# Reading a nanobody interface with glutathione S-transferase

The starting design is a nanobody (VHH) modelled against a glutathione S-transferase from Actinomycetota. It lies across a target helix and the neighbouring strands and loop, using its three binding loops (CDR1, CDR2 and CDR3) and part of its framework.

Target sequence: MMQPIFHIATVADWEAAQRSGAYTTSTRGRTLAEEGFIHASRTEQVAPVFERYYRDAGEPLVLLVVDPDRLSAEVRVEPVGADTYPHVYGPIDPAAVVEVHPLDADGRWGQSRDQR

Starting design: QVQLQESGGGSVQAGGSLKLSCAASGRISSIWLMGWFRQAPGQDREFVATIIDDGSAYYADSVKGRFTISRDNAKNTGYLQMNSLKPEDTAVYYCAAYVDRSRASGVLRVYWGQGTQVTVSS

Here is the predicted structure of the unmutated complex.
């Protein structure tokens, strides 16, 4: 049983991917082609990734919950600094996204959005 | 089980105005985001404007200052006021709604309207 992985996306990029059949943004403003992979997160890594790369996005954000068993691309857990992150080596098929959550201005979602 | 119905499209001369409406019906707990996207012949569907449930609105650069998005949460209806229309605004305009399902604790589903044609003549 593989744990879900998480990706922060703009609504605009997510809508484009659903039409094209391929999600290809790695981190904010960086493509799969530029990076070689799409950066993803474990649950606890979402907040720091939001803080580092997305706080000033200036457009609505969603959290994509990705089922790795539905991906055609390989997922590798690789070191970045003192931590490891799941990296998706290829496009994310929108059918692999099993949940979409709003991400608020402080990077909270789901139950964490309700706690203030 | 959510349906979106656009209205308000049509033909106008350049410089004219139109107001689009998007009424959502069906099993709706709340709507997080309502938005408008457009597709001209031979082009990809592009973002036009969105408004989230706190009233924050976001616009494509090409429409800023000319278009205003608003919503009436009691009626589950979004509006796009389009002023100073240009021929390049000619497209099919699609309403989208990201609906928060009460049973799914913040999980969103997106619904789309069938589109409404806007034609701006020179």
């Amino acid at each position: 049983m593989m744990q879900p992985i998480f990706h922060i996306a703009t609504v605009a990029d997510w809508e484009a991917a659903q039409r094209s059949g391929a999600y290809t943004t790695s981190t904010r403003g960086r493509t799969l082609a530029e990076e070689g992979f799409i950066h993803a997160s474990r649950t606890e890594q979402v907040a720091p990734v939001f803080e580092r790369y997305y706080r000033d996005a200036g457009e609505p954000l969603v959290l994509l919950v990705v089922d790795p068993d539905r991906l055609s691309a390989e997922v590798r857990v690789e070191p970045v600094g003192a931590d490891t992150y799941p990296h998706v080596y290829g496009p994310i098929d929108p059918a692999a996204v099993v949940e979409v959550h709003p991400l608020d201005a402080d990077g909270r979602w789901g139950q964490s959005r309700d706690q203030r | 089980q959510v349906q979106l119905q656009e209205s308000g499209g049509g033909s106008v001369q350049a410089g004219g105005s139109l107001k689009l409406s998007c009424a959502a019906s069906g099993r709706i707990s709340s709507i997080w985001l309502m938005g408008w996207f457009r597709q001209a012949p031979g082009q990809d569907r592009e973002f036009v404007a969105t408004i989230i449930d706190d009233g924050s609105a976001y616009y494509a650069d090409s429409v800023k200052g000319r278009f205003t998005i608003s919503r009436d949460n009691a009626k589950n209806t979004g509006y796009l006021q389009m002023n100073s229309l240009k021929p390049e605004d000619t497209a099919v305009y699609y309403c989208a709604a990201y609906v928060d399902r009460s049973r799914a604790s913040g999980v969103l589903r997106v619904y789309w309207g069938q589109g409404t044609q806007v034609t701006v003549s020179s």

Residues are numbered sequentially along each chain, not by an antibody scheme. Nothing here is measured: the structures are predicted, and each effect on binding is a model's judgement of the interface.

Binder Trp32 and Leu33 rest on target Val11 and Pro60, part of a hydrophobic patch that extends to Val62 and Pro102. Binder Ile52 and Tyr58 meet the target loop around Pro60, while binder Tyr98, Phe37, Arg45 and Trp112 line the helix. Binder Val107 and Leu108 lie along a strand, where Leu108 makes a backbone hydrogen bond with target Val100.

## Mutant 1

Q: What does Y58S/L108K/V110T do to the starting design?

A: By the model, it becomes far less likely to bind. Binder Tyr58 covers target Gly58, Glu59 and Pro60, and binder Leu108 lies against target Val100, His101 and Pro102. A small serine and a charged lysine probably replace that nonpolar surface poorly, although the mutant has no reliable pose to confirm it. The starting design stays.

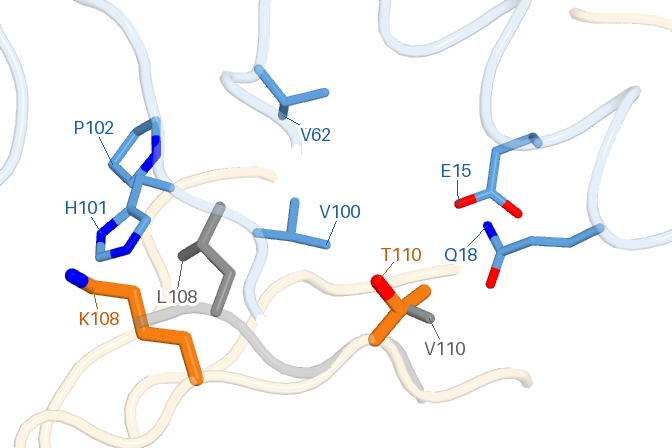
L108K/V110T overlaid on the earlier pose near target Gln18, Val100 and Pro102, with old side chains gray, new ones orange and target residues blue. Throughout, dashed lines are the polar contacts of just the one model drawn; the text follows the consensus of the predictions, so the two can differ.

## Mutant 2

Q: How does the starting design fare with S29F/Y98F/D100Y?

A: The model finds it more likely to bind, making it the best design so far. Binder positions 29 and 100 previously have no steady contacts. Now both rings reach target Arg113, and Tyr100 also meets target Pro102 and hydrogen-bonds to target Arg116. Binder Phe98 gives up the hydrogen bond to target Glu15 but stays against Val11 and Trp14.

Elsewhere, binder Phe47 gains contact with target Ala12, and binder Arg103 forms a salt bridge with target Asp114. The added aromatic surface plausibly helps, but no single change can take the credit.

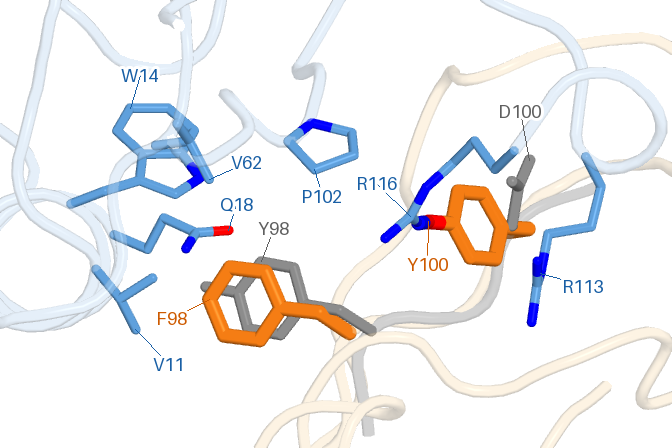
Y98F/D100Y with target Val11, Trp14, Pro102, Arg113 and Arg116.

## Mutant 3

Q: What follows when mutant 2 receives F29I/L33D/R103T?

A: Binding is much less likely, by the model, and no dependable pose emerges. L33D puts a charge where the binder's leucine covers target Val11 and Pro60, which is probably costly. The ring against target Arg113 and the salt bridge to target Asp114 are removed too.

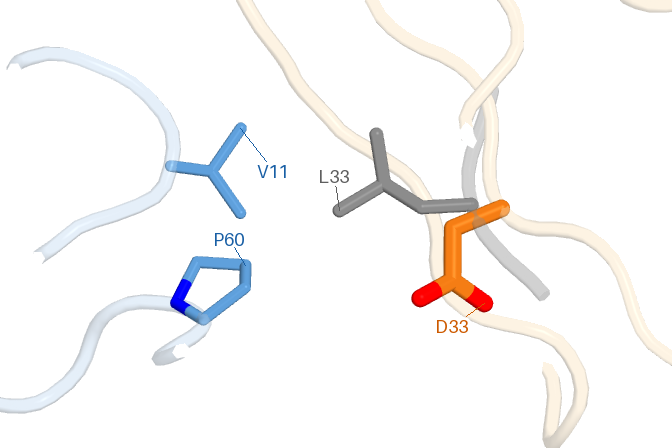
L33D overlaid on the earlier pose beside target Val11 and Pro60.

## Mutant 4

Q: How does L33F/D53K/G106W compare with mutant 2?

A: The model rates it far less likely to bind. In mutant 2, binder Asp53 forms salt bridges with target Arg113 and Arg116, which would be expected to repel a lysine. The larger rings at binder positions 33 and 106 may also crowd the interface, though the mutant's placement is uncertain.

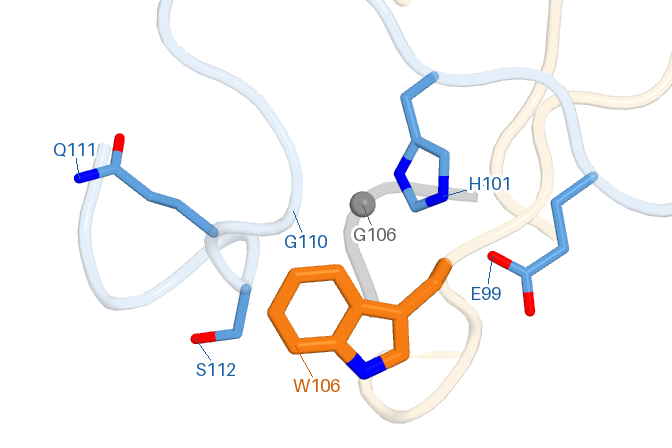
G106W overlaid on the earlier pose near target His101, Gln111 and Ser112.

## Mutant 5

Q: What is the effect of L33V/S105D/L108W?

A: This mutant is much less likely to bind, by the model, which cannot place it reliably. Valine shortens the binder's reach toward target Val11 and Pro60, while tryptophan adds bulk beside target His101 and Pro102. Shape may matter as much as hydrophobicity, but the new charge at binder position 105 could also contribute.

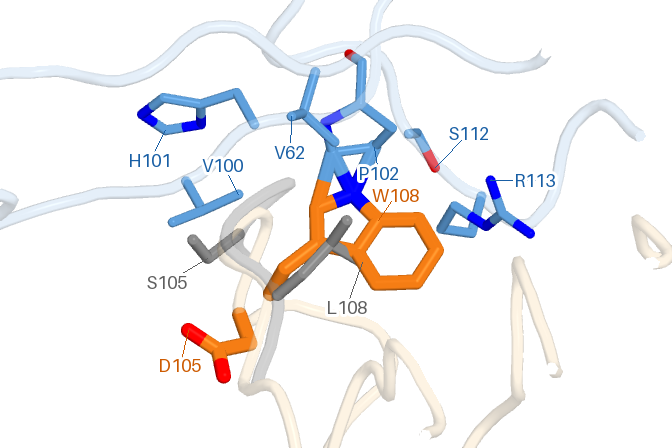
L108W/S105D with target Val100, His101, Pro102 and Ser112.

## Mutant 6

Q: Does Y58R/R103G/G106N help or hurt?

A: It leaves the design far less likely to bind, by the model. The binder loses its ring against target Gly58 to Pro60 and its salt bridge to target Asp114. Moving a glycine within CDR3 may also reshape the loop, but there is no trustworthy pose to check.

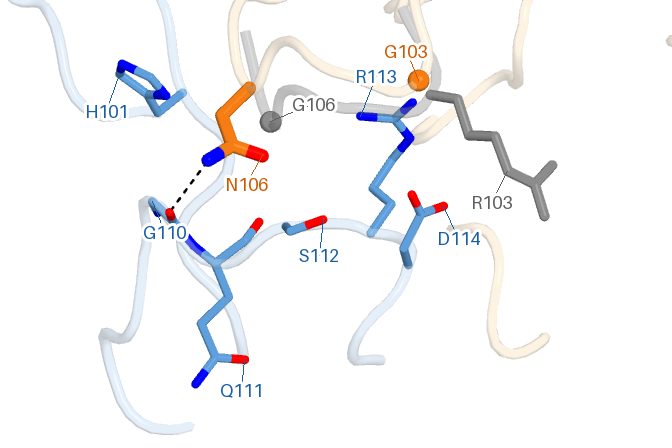
G106N/R103G with target His101, Gln111, Ser112 and Asp114.

## Mutant 7

Q: What comes of A57T/G106S?

A: By the model, binding becomes far less likely. Binder Gly106 only brushes the target, whereas Ser106 makes a backbone hydrogen bond to target His101 and meets target Gly110 and Gln111. Binder position 57 has no steady contact before or after. The contacts do not explain the loss, and mutant 2 remains the best design so far.

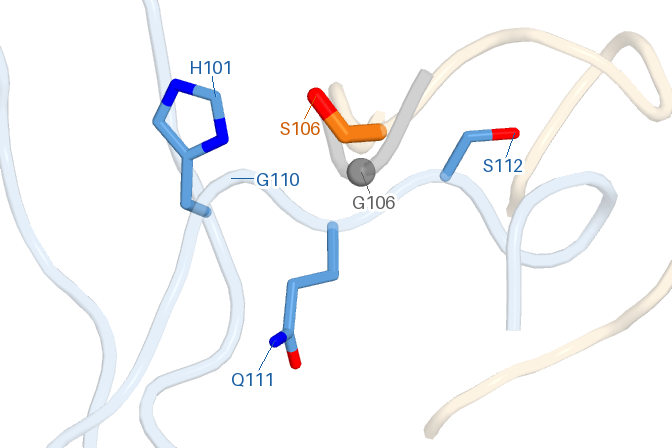
G106S with target His101, Gly110, Gln111 and Ser112.

## Mutant 8

Q: Where does S30N/Y58L/Y100D leave the design?

A: It is much less likely to bind, according to the model, and its pose is unresolved. In mutant 2, binder Ser30 and Tyr100 hydrogen-bond to target Arg113 and Arg116, respectively. Aspartate might seem a good partner for arginines, but it lacks the ring that covers target Pro102. Leucine at binder position 58 likewise lacks tyrosine's flat face.

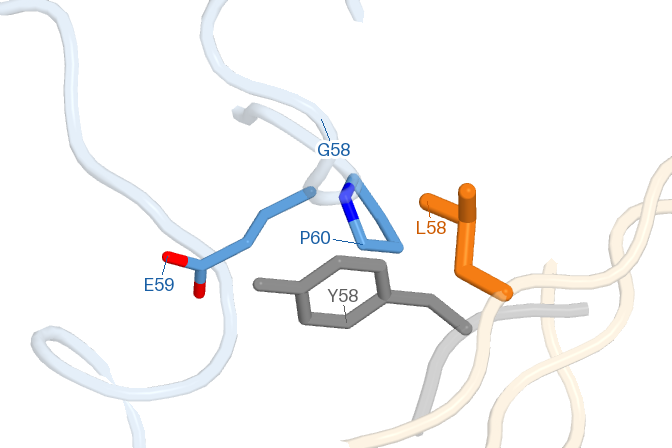
Y58L with target Gly58, Glu59 and Pro60.

## Mutant 9

Q: How does the model judge D53A/Y100D/L108Q?

A: It finds the mutant far less likely to bind and gives no firm pose. Alanine removes the binder's salt bridges from position 53 to target Arg113 and Arg116. The other changes put polar groups where tyrosine and leucine rest on target Pro102, probably a poor match for that nonpolar ring.

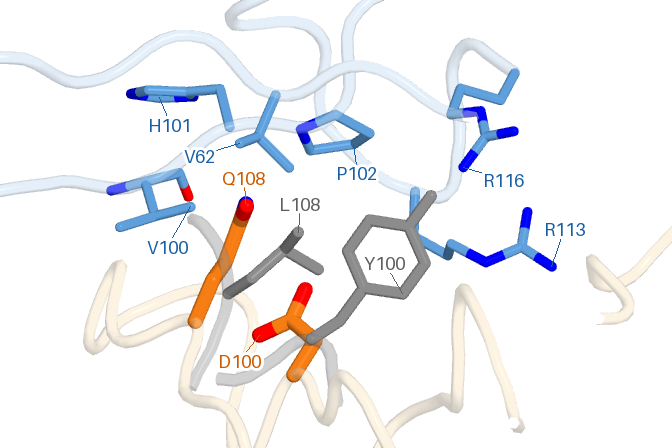
L108Q/Y100D overlaid on the earlier pose near target Val100, Pro102, Arg113 and Arg116.

## Mutant 10

Q: What happens with W32M/Y100D/S105H?

A: The modelled likelihood of binding drops sharply. Binder Trp32 spans target Val11, Pro60, Val62 and Pro102, a patch that a slender methionine probably covers less well. With the binder's Tyr100 ring also gone, Ser105 enlarged and the pose uncertain, the causes cannot be separated.

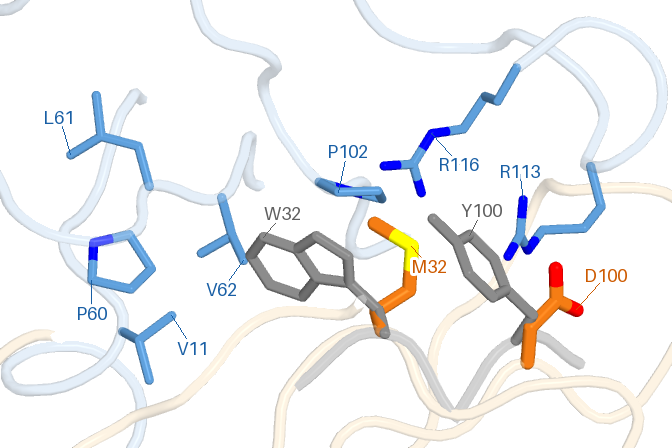
W32M/Y100D overlaid on the earlier pose near target Val11, Val62, Pro102 and Arg116.

## Mutant 11

Q: What does R101A/G106R, which moves an arginine along CDR3, do?

A: The design becomes far less likely to bind, by the model. Binder Arg101 has no steady contact to lose, while Gly106 sits close to target His101, Gln111 and Ser112. A long, charged side chain may not fit there, though no reliable pose shows this.

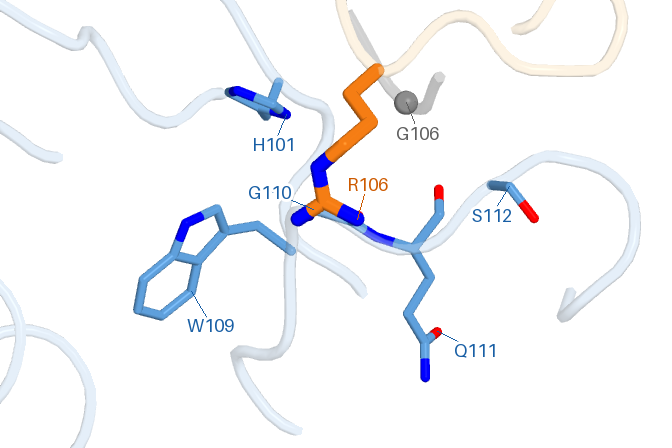
G106R overlaid on the earlier pose near target His101, Trp109 and Gln111.

## Mutant 12

Q: How does Y58K/G106T fare?

A: The model calls it much less likely to bind. Binder Lys58 keeps contact with target Glu59 but loses Gly58 and Pro60. Binder Thr106 gains a backbone hydrogen bond to target His101 and touches target Gly110 and Gln111. The lost tyrosine packing may outweigh those gains, or the branched threonine may strain CDR3.

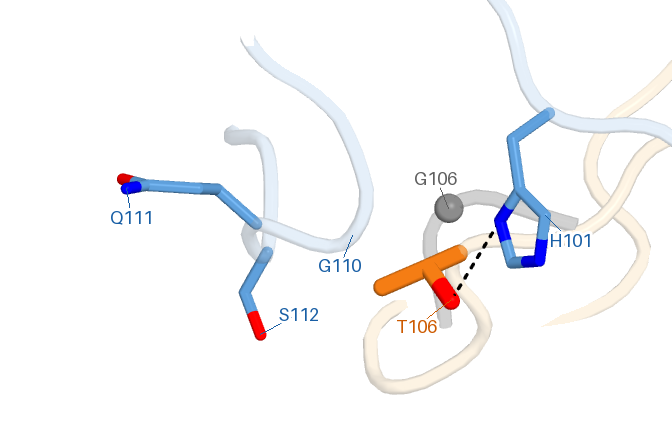
G106T with target His101, Gly110, Gln111 and Ser112.

## Mutant 13

Q: What results from I52E/F98Y?

A: Binding is far less likely, by the model, with no settled pose. Glutamate brings a charge to where binder Ile52 touches target Pro60. F98Y restores the starting tyrosine beside target Val11 and Trp14. Since the starting design accommodates that residue, I52E is the likelier cause, although it is not tested alone.

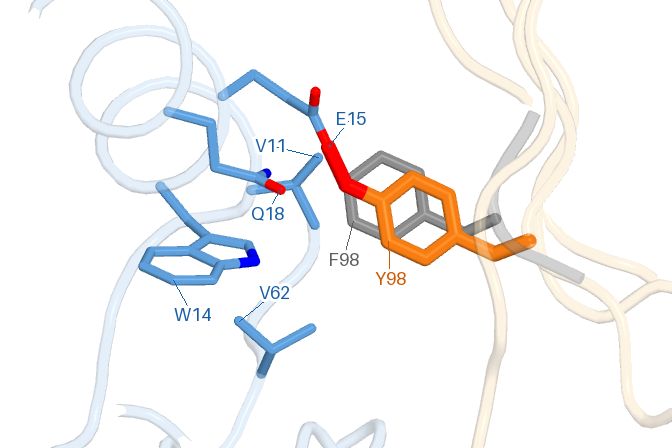
F98Y with target Val11, Trp14, Glu15 and Gln18.

## Mutant 14

Q: How does the design respond to Y58G/F98L/S105Y?

A: It is much less likely to bind in the model's estimate. Glycine strips away the binder side chain covering target Gly58 to Pro60, and leucine replaces the ring against target Val11 and Trp14. Both losses plausibly matter. The pose is too uncertain to say what binder Tyr105 does.

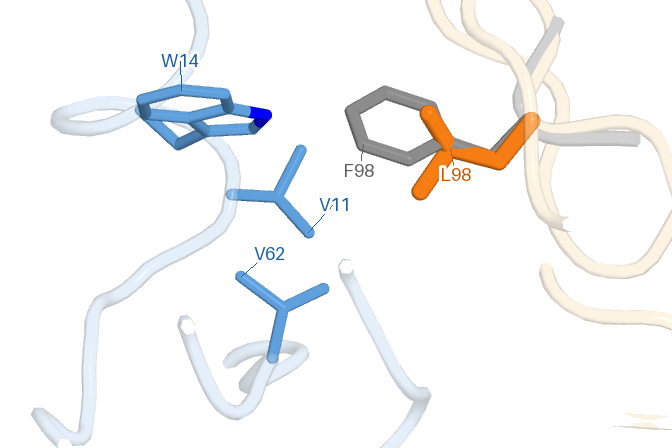
F98L overlaid on the earlier pose beside target Val11, Trp14 and Val62.

## Mutant 15

Q: What is the outcome of W32E/Y58W/Y100R?

A: By the model, this mutant is far less likely to bind, so mutant 2 is kept. No clear pose emerges, but in the earlier one binder Glu32 would face the hydrophobic patch, and binder Arg100 would approach target Arg113 and Arg116. These probable mismatches obscure whether binder position 58 accepts tryptophan.

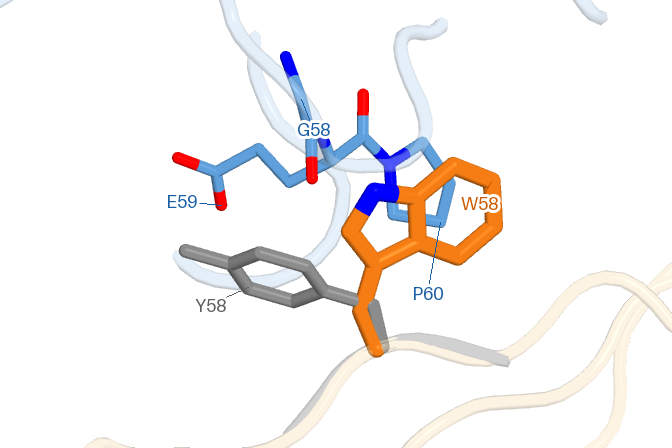
Y58W overlaid on the earlier pose beside target Gly58, Glu59 and Pro60.

## Mutant 16

Q: What does R103P/A104T/G106S, all within CDR3, do?

A: The mutant is more likely to bind, by the model, and becomes the best design so far. Binder Pro103 trades the salt bridge to target Asp114 for backbone hydrogen bonds with target Ser112, Arg113 and Asp114. Binder Ser106 hydrogen-bonds to target His101 and the backbone of target Gly110. Binder Thr104, like the alanine before it, only grazes target Ser112.

G106S also appears in mutant 7, which fares badly, so the accompanying changes matter. Proline may hold the loop in a shape that suits serine, or A57T may be the problem in that earlier mutant.

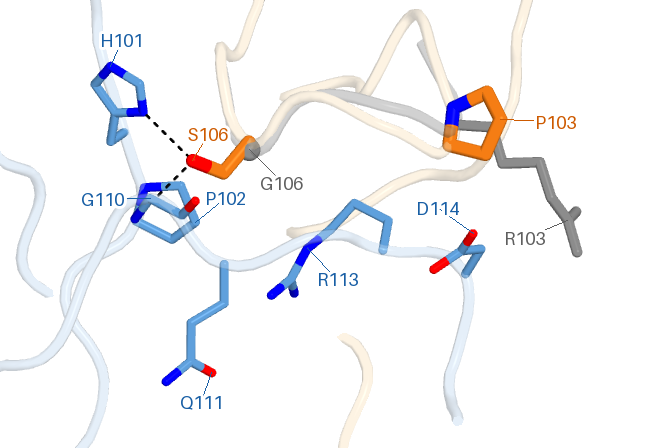
G106S/R103P with target His101, Gly110, Arg113 and Asp114.

## Mutant 17

Q: How does R101V/V110L compare with mutant 16?

A: The model judges it more likely to bind, and both changes are carried forward. Binder Val110 only skims target Trp14 and Gln18, whereas the longer leucine settles against Gln18. Binder position 101 still has no steady contact, and binder Phe47 loses its contact with target Ala12. Better reach to the helix may explain the gain, but R101V could act through loop shape or charge.

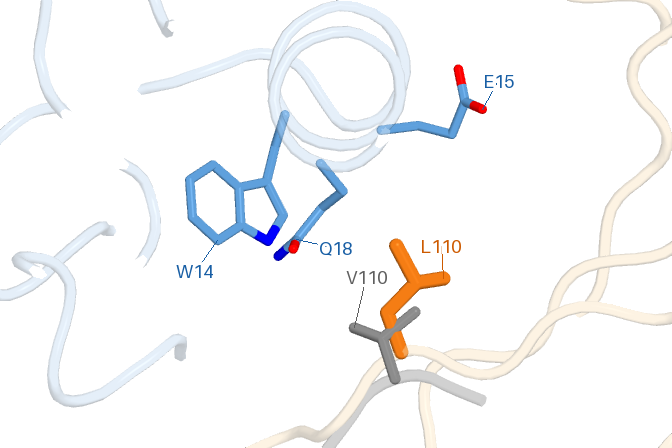
V110L with target Trp14, Glu15 and Gln18.

## Mutant 18

Q: What happens when mutant 17 takes W32F/S106L/L110Y?

A: It becomes far less likely to bind, by the model, and cannot be placed with confidence. Leucine lacks the hydroxyl that binder Ser106 offers target His101. Phenylalanine presents less surface to target Val11, Val62 and Pro102, and tyrosine adds bulk beside target Gln18. Any of these could contribute.

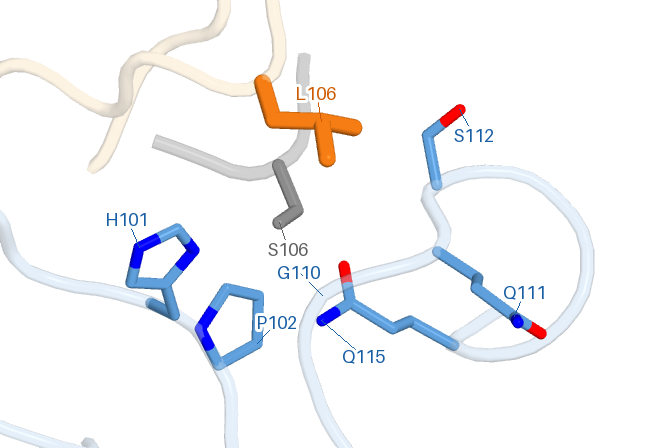
S106L overlaid on the earlier pose near target His101, Gly110 and Gln111.

## Mutant 19

Q: What is the effect of S30T/P103A/L110Q?

A: The mutant is about as likely to bind as mutant 17, by the model, and is not adopted. Binder Thr30 just reaches target Arg113, and binder Gln110 replaces packing on target Gln18 with a hydrogen bond. Binder Pro103 only grazes target Ser112 in mutant 17, while Ala103 makes backbone hydrogen bonds with target Arg113 and Asp114. Proline therefore seems dispensable in this setting.

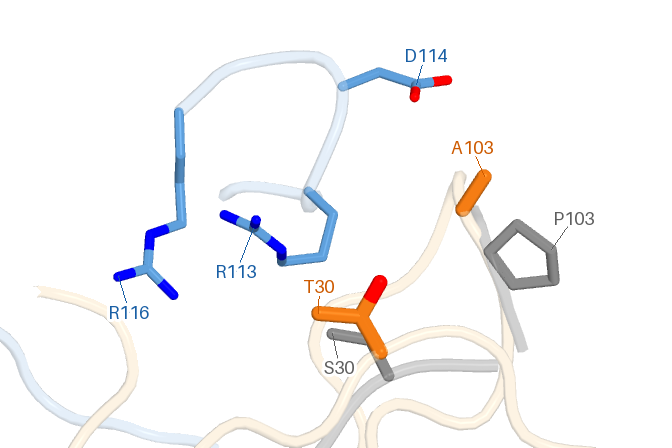
P103A/S30T with target Arg113, Asp114 and Arg116.

## The final design

Mutant 17 is the best design overall. It carries S29F/Y98F/D100Y/R101V/R103P/A104T/G106S/V110L, has a confidently predicted interface and is far more likely to bind than the starting design, by the model.

Final sequence: QVQLQESGGGSVQAGGSLKLSCAASGRIFSIWLMGWFRQAPGQDREFVATIIDDGSAYYADSVKGRFTISRDNAKNTGYLQMNSLKPEDTAVYYCAAFVYVSPTSSVLRLYWGQGTQVTVSS

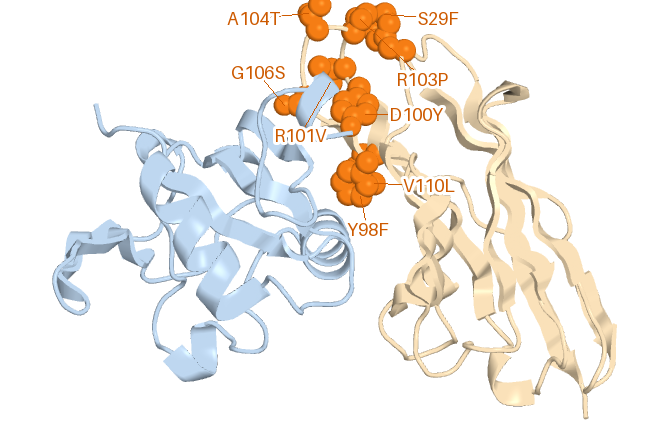
The whole final complex, with the target pale blue, the binder pale orange and side chains that differ from the start as orange spheres.

## What this target wants from a binder

The predictions favor a hydrophobic centre, with binder Trp32, Leu33, Ile52 and Phe98 covering target Val11, Trp14, Pro60, Val62 and Pro102. Around it, they favor aromatic rings at binder positions 58 and 100, against target Pro60 and Pro102, and a leucine at 108 whose backbone pairs with target Val100.

Polar contacts complete the modelled interface. Binder Asp53 pairs with target Arg116, binder Arg45 pairs with target Glu15, and the small binder Ser106 hydrogen-bonds to target His101, a serine favored only alongside changes at 103 and 104. There appears to be some freedom at binder position 103 (proline or alanine) and at 110, where leucine and glutamine both reach target Gln18.

The predictions disfavor mutants that put charge into the hydrophobic centre, remove the binder's Asp53 or its rings at 32, 58 and 100, or place a bulky residue at 106. Because every mutant combines changes, these preferences are inferred from patterns across the mutants.